Review of a minibinder against an HPt domain-containing protein

The binder covers a mostly helical face of an HPt domain-containing protein, where exposed hydrophobic side chains lie among acidic and polar ones.

Target sequence: MTDKPHLDEEALAELQDVMEDEFEVLIQTYLADSRTRLDSLRQNLEAGDADAFAKTAHSFKGSCINIGAPCLGALCMEAEQAGKAGNLDEAEPIVEAIEVEFSEVTTRLKSFGEST

Starting binder, 93 residues: NEVEKKLKEFKKFARNIFREISKLLDAAKNDEELKQFLRQPLLNFLSEINKFLREYKKAPEDDKIKVLEKYKKKLKEFFEDYLKELKEDLKNQ

The target's Leu15, Val18, Met19, Val25 and Leu26 form a nonpolar patch bordered by Glu14, Asp17, Glu20 and Glu22, with Thr29, Asp33 and Asn66 nearby. The binder meets this surface with its first two helices. All structures and outcomes here come from computation, and none is measured. Each step makes substitutions in the best binder so far, the working design, and they are carried forward only if the result outperforms it.

Step 1. Lysine 11 to serine is paired with arginine 19 to glutamate. Lys11 forms a salt bridge with target Asp17 and rests on Val18, while Arg19 bridges to target Glu22. The variant underperforms the starting design in silico. Ser11 hydrogen bonds to the target's Val18 backbone, but both bridges are gone and Glu19 faces a like charge, which probably suits this acidic edge poorly.

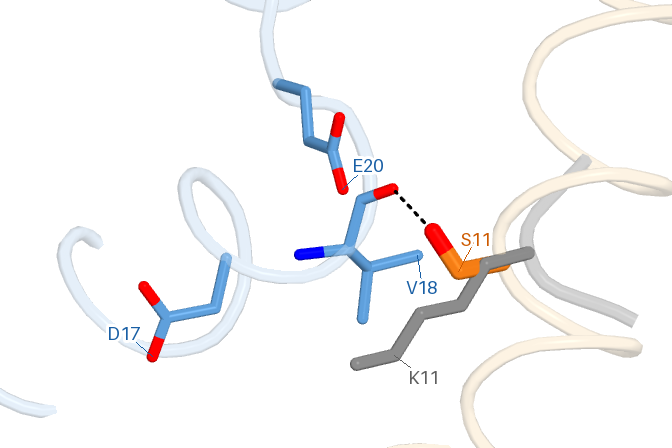
Lysine 11 to serine near target Asp17, Val18 and Glu20, with the old side chain gray, the new one orange and target residues blue. Each close-up shows one of several predicted models, with close polar atoms joined by dashes; only those that persist from model to model count as bonds in the text.

Step 2. Serine 47 to alanine comes with phenylalanine 52 to tryptophan. Ser47 grazes target Asn66, and Phe52 has no steady partner. In silico the pair outperforms the start and becomes the working design. Ala47 is just as peripheral, whereas Trp52 reaches target Val18. The larger ring plausibly covers more nonpolar surface, though its effect is not isolated.

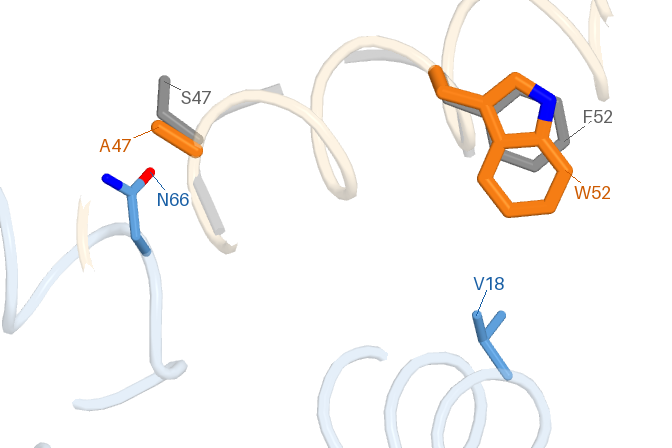
Serine 47 to alanine and phenylalanine 52 to tryptophan, with target Val18 and Asn66.

Step 3. The substitutions are phenylalanine 18 to histidine and glutamine 40 to glycine. Phe18 lies against target Met19, Glu22, Val25 and Leu26, and Gln40 hydrogen bonds to target Arg37. This version underperforms in silico. His18 keeps those neighbours and adds a hydrogen bond to Glu22, while Gly40 loses contact. A polar ring may fit the patch less well, and glycine may weaken the helix.

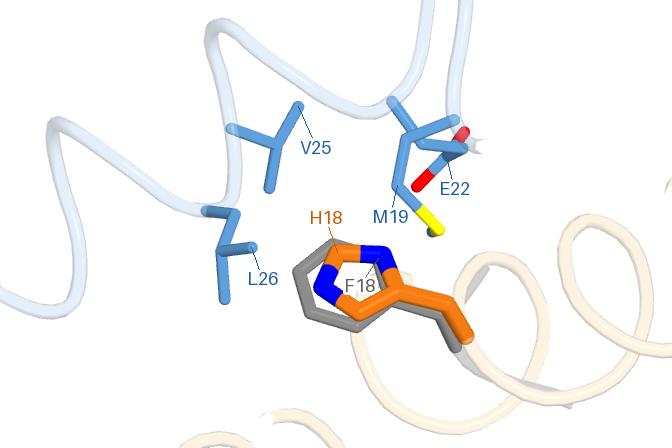
Phenylalanine 18 to histidine, with target Met19, Glu22, Val25 and Leu26.

Step 4. Leucine 43 to phenylalanine accompanies isoleucine 49 to valine. Leu43 touches target Thr29, Tyr30 and Asp33, and Ile49 brushes Leu15. The predicted outcome is essentially unchanged. Phe43 trades Thr29 for target Ser63 and gains a backbone hydrogen bond to Asn66, while Val49 stays marginal. Losses elsewhere, including binder Phe45 against target Met19, may offset the gains.

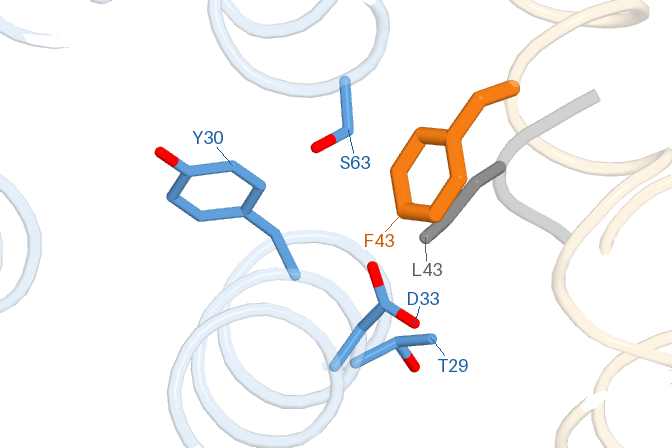
Leucine 43 to phenylalanine, with target Thr29, Tyr30, Asp33 and Ser63.

Step 5. Phenylalanine 18 to tyrosine is combined with lysine 57 to tyrosine. Phe18 sits on the nonpolar patch, and Lys57 forms a salt bridge with target Glu14. The combination underperforms in silico. Tyr18 retains the packing and hydrogen bonds to the target's Leu26 backbone, but Tyr57 finds no partner. Accommodating the hydroxyl may cost more than its bond returns, although either substitution could contribute.

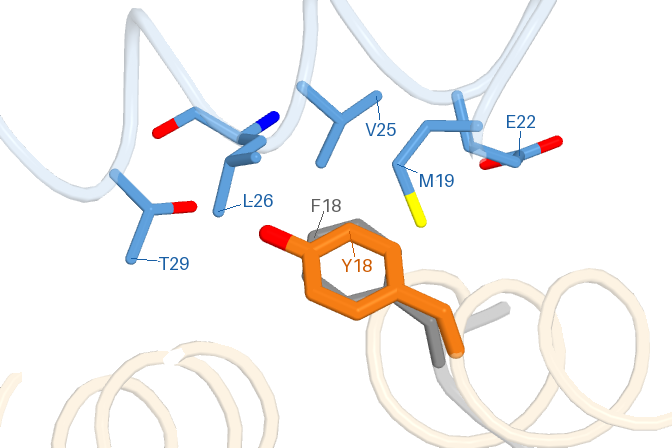
Phenylalanine 18 to tyrosine, with target Met19, Glu22, Val25, Leu26 and Thr29.

Step 6. This step makes lysine 23 to aspartate and leucine 42 to valine. Lys23 has no steady target contact, and Leu42 rests on target Thr29. The result outperforms the working design in silico and replaces it. Asp23 is also unengaged, Val42 keeps Thr29, and binder Asn50 now packs against target Asn66. These small shifts do not clearly explain the gain.

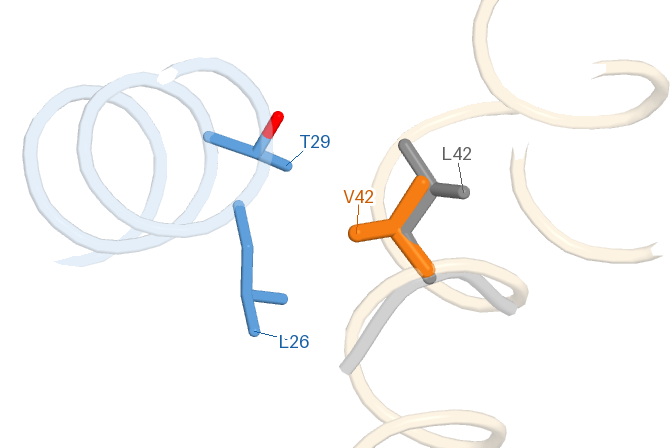
Leucine 42 to valine, with target Leu26 and Thr29.

Step 7. Phenylalanine 18 to glutamine joins serine 22 to valine. Phe18 spans target Met19, Glu22, Val25 and Leu26, while Ser22 only skims Glu22 and Val25. In silico, the variant underperforms by a wide margin. Gln18 hydrogen bonds to the target's Glu22 backbone but releases Val25 and Leu26. Val22 picks up Val25, which probably cannot replace the ring's broad coverage.

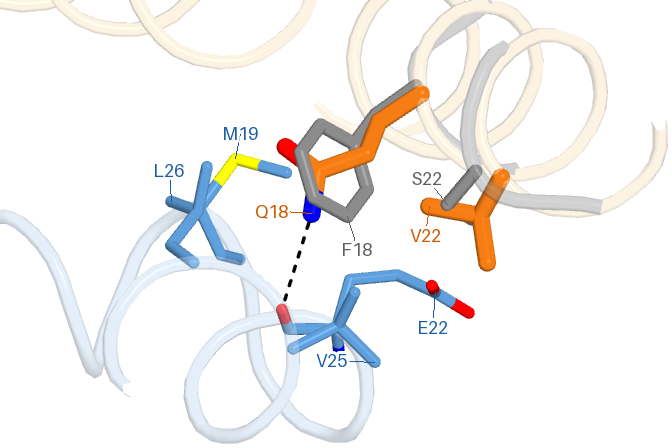
Phenylalanine 18 to glutamine and serine 22 to valine, with target Met19, Glu22, Val25 and Leu26.

Step 8. The substitutions are alanine 47 to serine, asparagine 50 to valine and glutamate 80 to lysine. Ala47 grazes target Asn66, Asn50 packs on it and hydrogen bonds to its backbone, and Glu80 has no steady contact. Together they outperform the working design in silico, and all are kept. Val50 retains only the packing, while Ser47 and Lys80 add no contacts. Elsewhere, binder Ser22 engages target Glu22 and Val25, and binder Arg39 hydrogen bonds to target Thr36, suggesting a better overall seating.

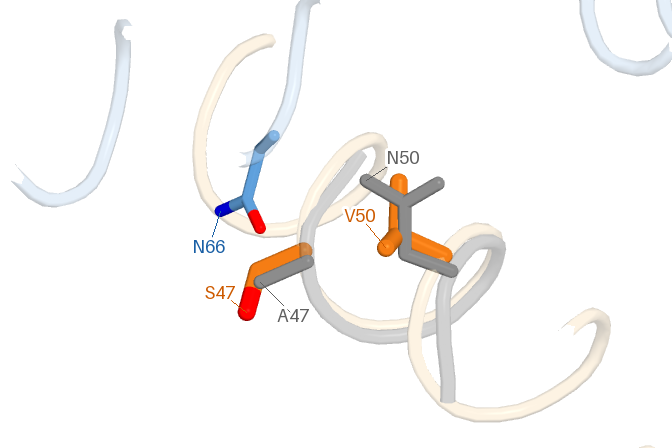
Asparagine 50 to valine and alanine 47 to serine, with target Asn66.

Step 9. Arginine 15 to lysine is tried with arginine 39 to leucine. Arg15 packs along target Val18, Met19 and Glu20, hydrogen bonding to the Val18 backbone and bridging to Glu20. Arg39 touches target Thr29, Ala32, Asp33 and Thr36. The pair underperforms in silico. Lys15 bridges to target Glu20 and Asp21 but leaves Val18, and Leu39 keeps only Thr29 and Asp33. Arginine's reach and hydrogen bonding seem to matter at one or both sites.

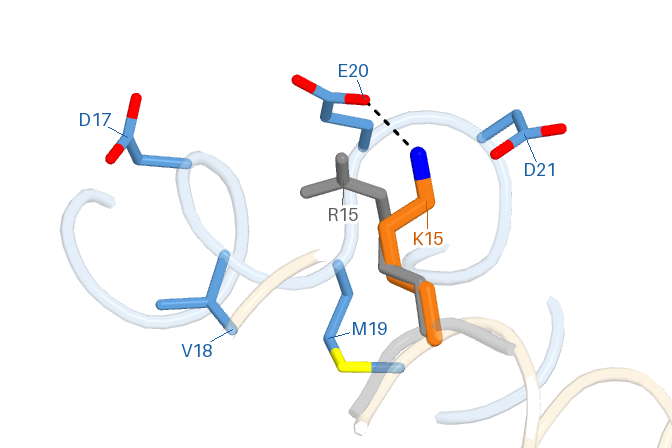
Arginine 15 to lysine, with target Asp17, Val18, Met19, Glu20 and Asp21.

Step 10. Phenylalanine 18 to tyrosine returns, with phenylalanine 45 to tyrosine. Both original rings touch target Met19, and Phe18 also meets Glu22, Val25 and Leu26. The design underperforms heavily in silico. The tyrosines keep those partners without gaining hydrogen bonds to the target, and binder Val42 loses target Leu26. Unsatisfied hydroxyls against nonpolar surface are a plausible cause.

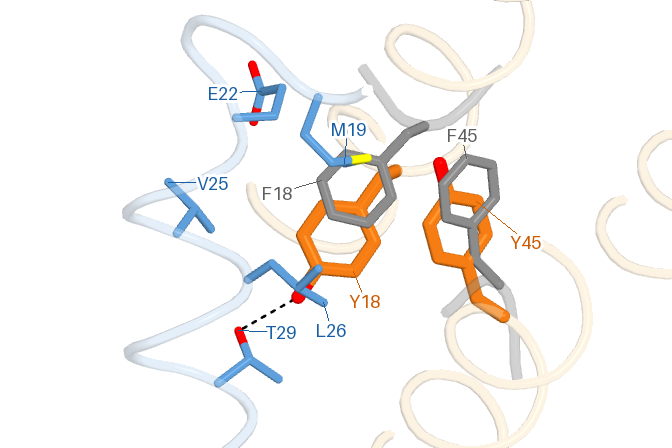
Phenylalanine 18 to tyrosine and phenylalanine 45 to tyrosine, with target Met19, Glu22, Val25, Leu26 and Thr29.

Step 11. Arginine 54 to tyrosine goes with lysine 57 to glutamate. Arg54 brushes target Ile65, and Lys57 bridges to Glu14. The variant performs on a par with the working design in silico. Tyr54 makes no steady contact, and Glu57 sits near the like-charged Glu14. The bridge therefore appears dispensable, perhaps because it is exposed to solvent.

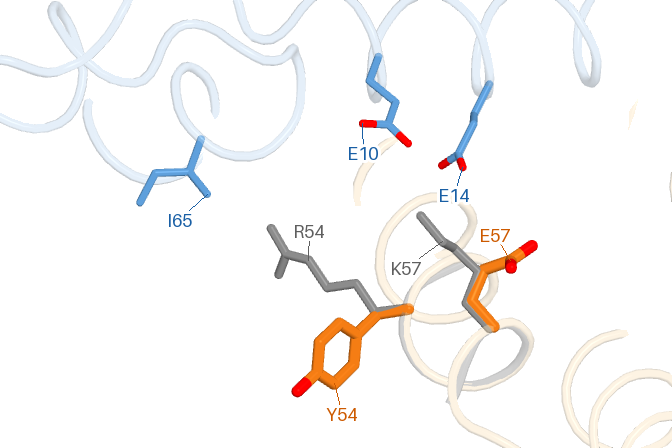
Lysine 57 to glutamate and arginine 54 to tyrosine, with target Glu10, Glu14 and Ile65.

Step 12. Arginine 19 to asparagine is paired with arginine 54 to serine. Arg19 packs against and bridges to target Glu22, while Arg54 skims Ile65. Computed performance holds roughly level. Asn19 hydrogen bonds to Glu22, and Ser54 is unengaged. A neutral donor apparently can stand in for the charge at position 19.

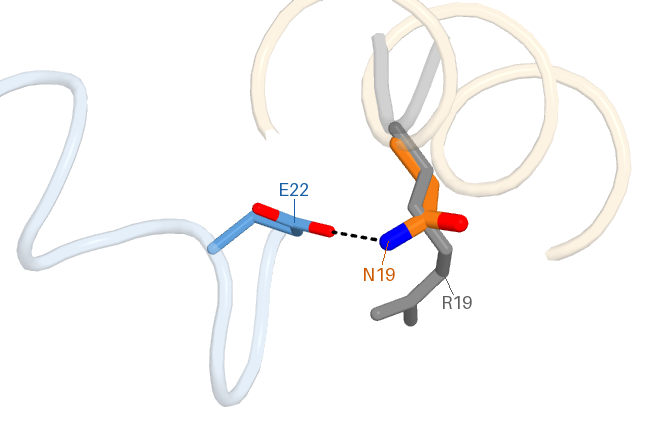
Arginine 19 to asparagine, with target Glu22.

Step 13. Valine 42 to isoleucine comes with leucine 53 to isoleucine. Val42 now touches target Leu26 and Thr29, and Leu53 lies against Glu14. In silico this underperforms. Ile53 keeps Glu14, but Ile42 loses Leu26. Binder Ser22 also leaves target Val25, and binder Arg39 loses its bond to Thr36, so the altered shapes may shift how the helices sit.

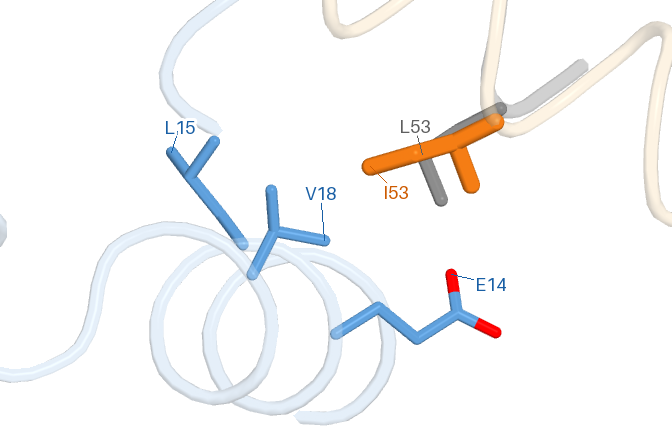
Leucine 53 to isoleucine, with target Glu14, Leu15 and Val18.

Step 14. The substitutions are glutamine 40 to arginine and arginine 54 to leucine. The old residues only graze target Arg37 and Ile65, respectively. The variant neither outperforms nor underperforms appreciably in silico. Neither new side chain holds a steady contact, consistent with both positions being peripheral.

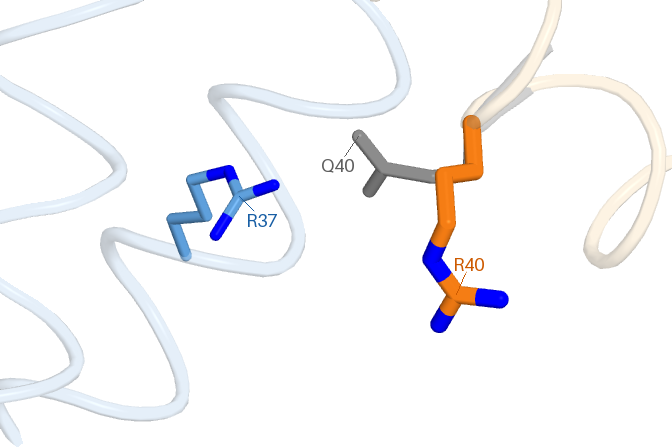
Glutamine 40 to arginine, with target Arg37.

Step 15. Valine 42 to isoleucine is combined with serine 47 to alanine and leucine 53 to serine. Val42 meets target Leu26 and Thr29, Ser47 skims Asn66, and Leu53 rests on Glu14. The set underperforms in silico. Ile42 again loses Leu26, Ala47 stays marginal, and Ser53 scarcely reaches Glu14. Binder Ser22 and Arg39 lose contacts as in step 13, which casts suspicion on Ile42, although position 53 changes both times.

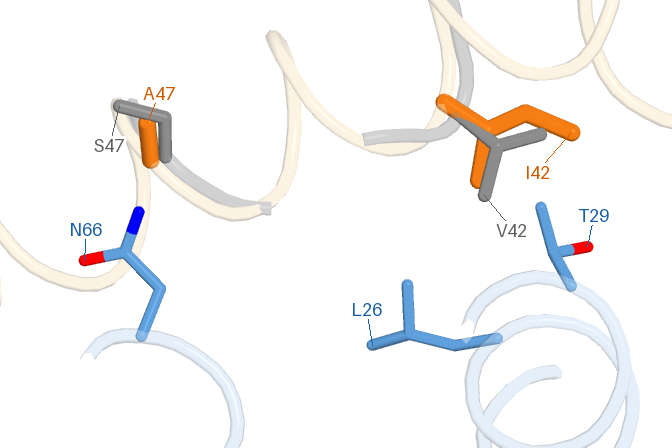
Valine 42 to isoleucine and serine 47 to alanine, with target Leu26, Thr29 and Asn66.

Step 16. Arginine 39 to asparagine accompanies leucine 43 to serine. Arg39 runs across target Thr29, Ala32, Asp33 and Thr36, and Leu43 packs on Asp33. The variant underperforms sharply in silico. Asn39 has no steady partner, Ser43 hydrogen bonds to target Arg37, and binder Ser22 and Val42 shed contacts. These short side chains probably leave this end of the interface unsupported.

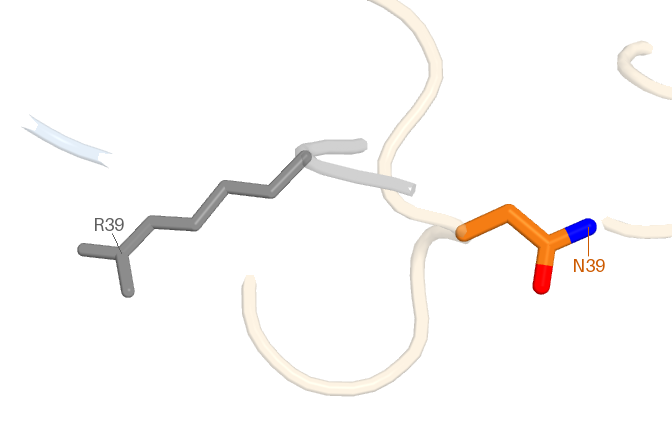
Arginine 39 to asparagine, with the old binder laid onto the new pose and no target residue close enough to draw.

Step 17. This step makes phenylalanine 18 to tryptophan, serine 22 to asparagine and lysine 57 to tyrosine. Phe18 covers the nonpolar patch, Ser22 hydrogen bonds to target Glu22 and touches Val25, and Lys57 bridges to Glu14. In silico the design underperforms badly. Trp18 keeps its neighbours and hydrogen bonds to the target's Asp21 backbone, Asn22 only packs, and Tyr57 disengages. Binder Lys11, Arg15 and Arg19 each lose a contact, suggesting that the extra bulk displaces the first helix.

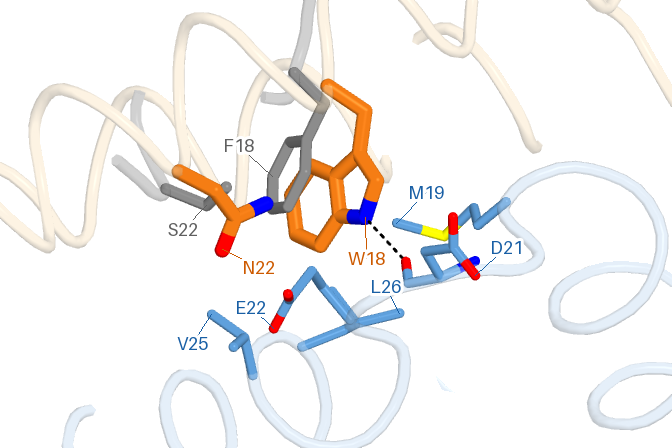
Phenylalanine 18 to tryptophan and serine 22 to asparagine, with target Met19, Asp21, Glu22, Val25 and Leu26.

Step 18. Arginine 15 to tryptophan joins leucine 53 to phenylalanine. Arg15 holds target Val18, Met19 and Glu20, and Leu53 touches Glu14. The pair underperforms by a large margin in silico. Trp15 packs on target Met19 and Glu22 and hydrogen bonds to the Met19 backbone, while Phe53 adds target Val18. Losing the Val18 backbone bond and the Glu20 bridge likely outweighs this, though Phe53 may share the cost.

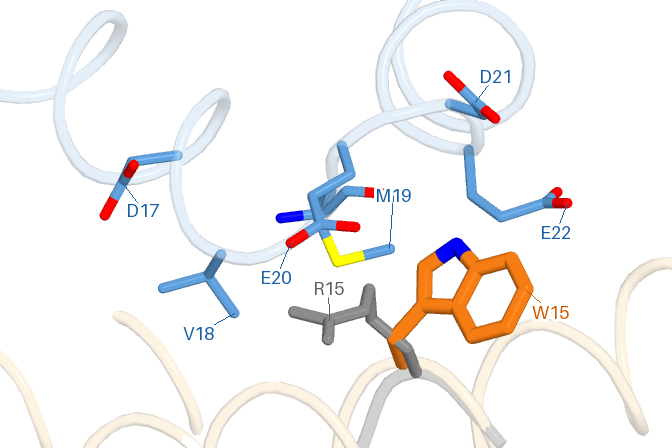
Arginine 15 to tryptophan, with target Asp17, Val18, Met19, Glu20, Asp21 and Glu22.

Step 19. Arginine 15 to lysine is combined with glutamine 40 to arginine and valine 50 to glutamate. Arg15 engages target Val18, Met19 and Glu20, Gln40 grazes Arg37, and Val50 packs on Asn66. This variant underperforms in silico. Lys15 bridges to target Glu20 and Asp21 and touches Glu22 but leaves Val18 and Met19. Arg40 is unengaged, and Glu50 keeps Asn66. As in step 9, charge alone seems insufficient at position 15, though Glu50 may contribute.

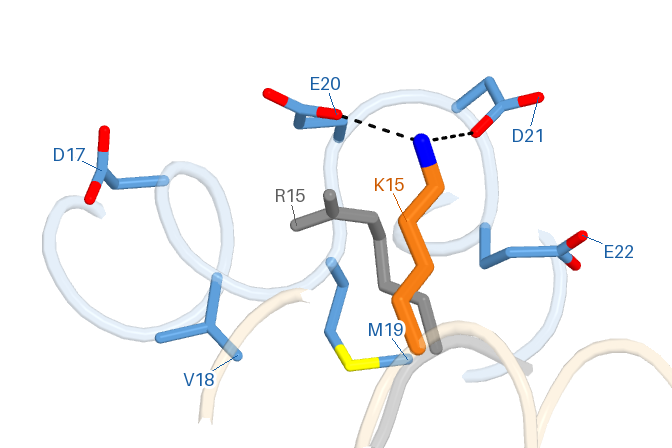
Arginine 15 to lysine, with target Asp17, Val18, Met19, Glu20, Asp21 and Glu22.

The best design is the one from step 8, which far outperforms the start in silico and has a confidently predicted interface. It carries Asp23, Val42, Val50, Trp52 and Lys80, with position 47 back at serine.

Final binder: NEVEKKLKEFKKFARNIFREISDLLDAAKNDEELKQFLRQPVLNFLSEIVKWLREYKKAPEDDKIKVLEKYKKKLKEFFKDYLKELKEDLKNQ

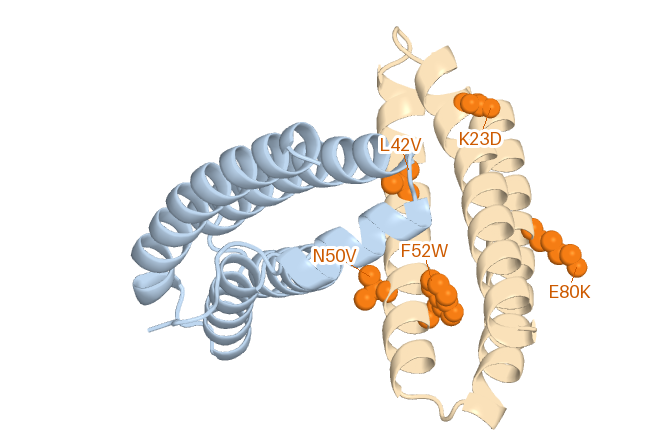
The whole final complex, with the target pale blue, the binder pale orange and side chains that differ from the start as orange spheres.

The predictions favor a binder that covers the target's nonpolar patch with well-fitted hydrophobic side chains: Phe18 over target Met19, Val25 and Leu26, Phe45 on Met19, Trp52 on Val18, a compact Val42 on Leu26 and Thr29, and the unvaried Leu46 against Leu15, Leu26, Asn66 and Ile67. On either side they favor arginine, with binder Arg15 holding the target's Val18 backbone and Glu20, and binder Arg39 spanning target Thr29 to Thr36. Binder position 43 accepts leucine or phenylalanine, position 19 arginine or asparagine, and position 22 does well with a small hydrogen-bond donor. Positions 40, 47, 54 and 57 appear more permissive.

The predictions disfavor polar or larger replacements for Phe18, tyrosine at 18 and 45 together, isoleucine at 42 alongside a change at 53, short side chains at 39 and 43 together, and giving up the bridges from 11 and 19 while placing an acid beside target Glu22. Because substitutions always come in groups, these preferences are inferences, best supported at binder positions 15, 18 and 39, where every variant tried underperforms in silico.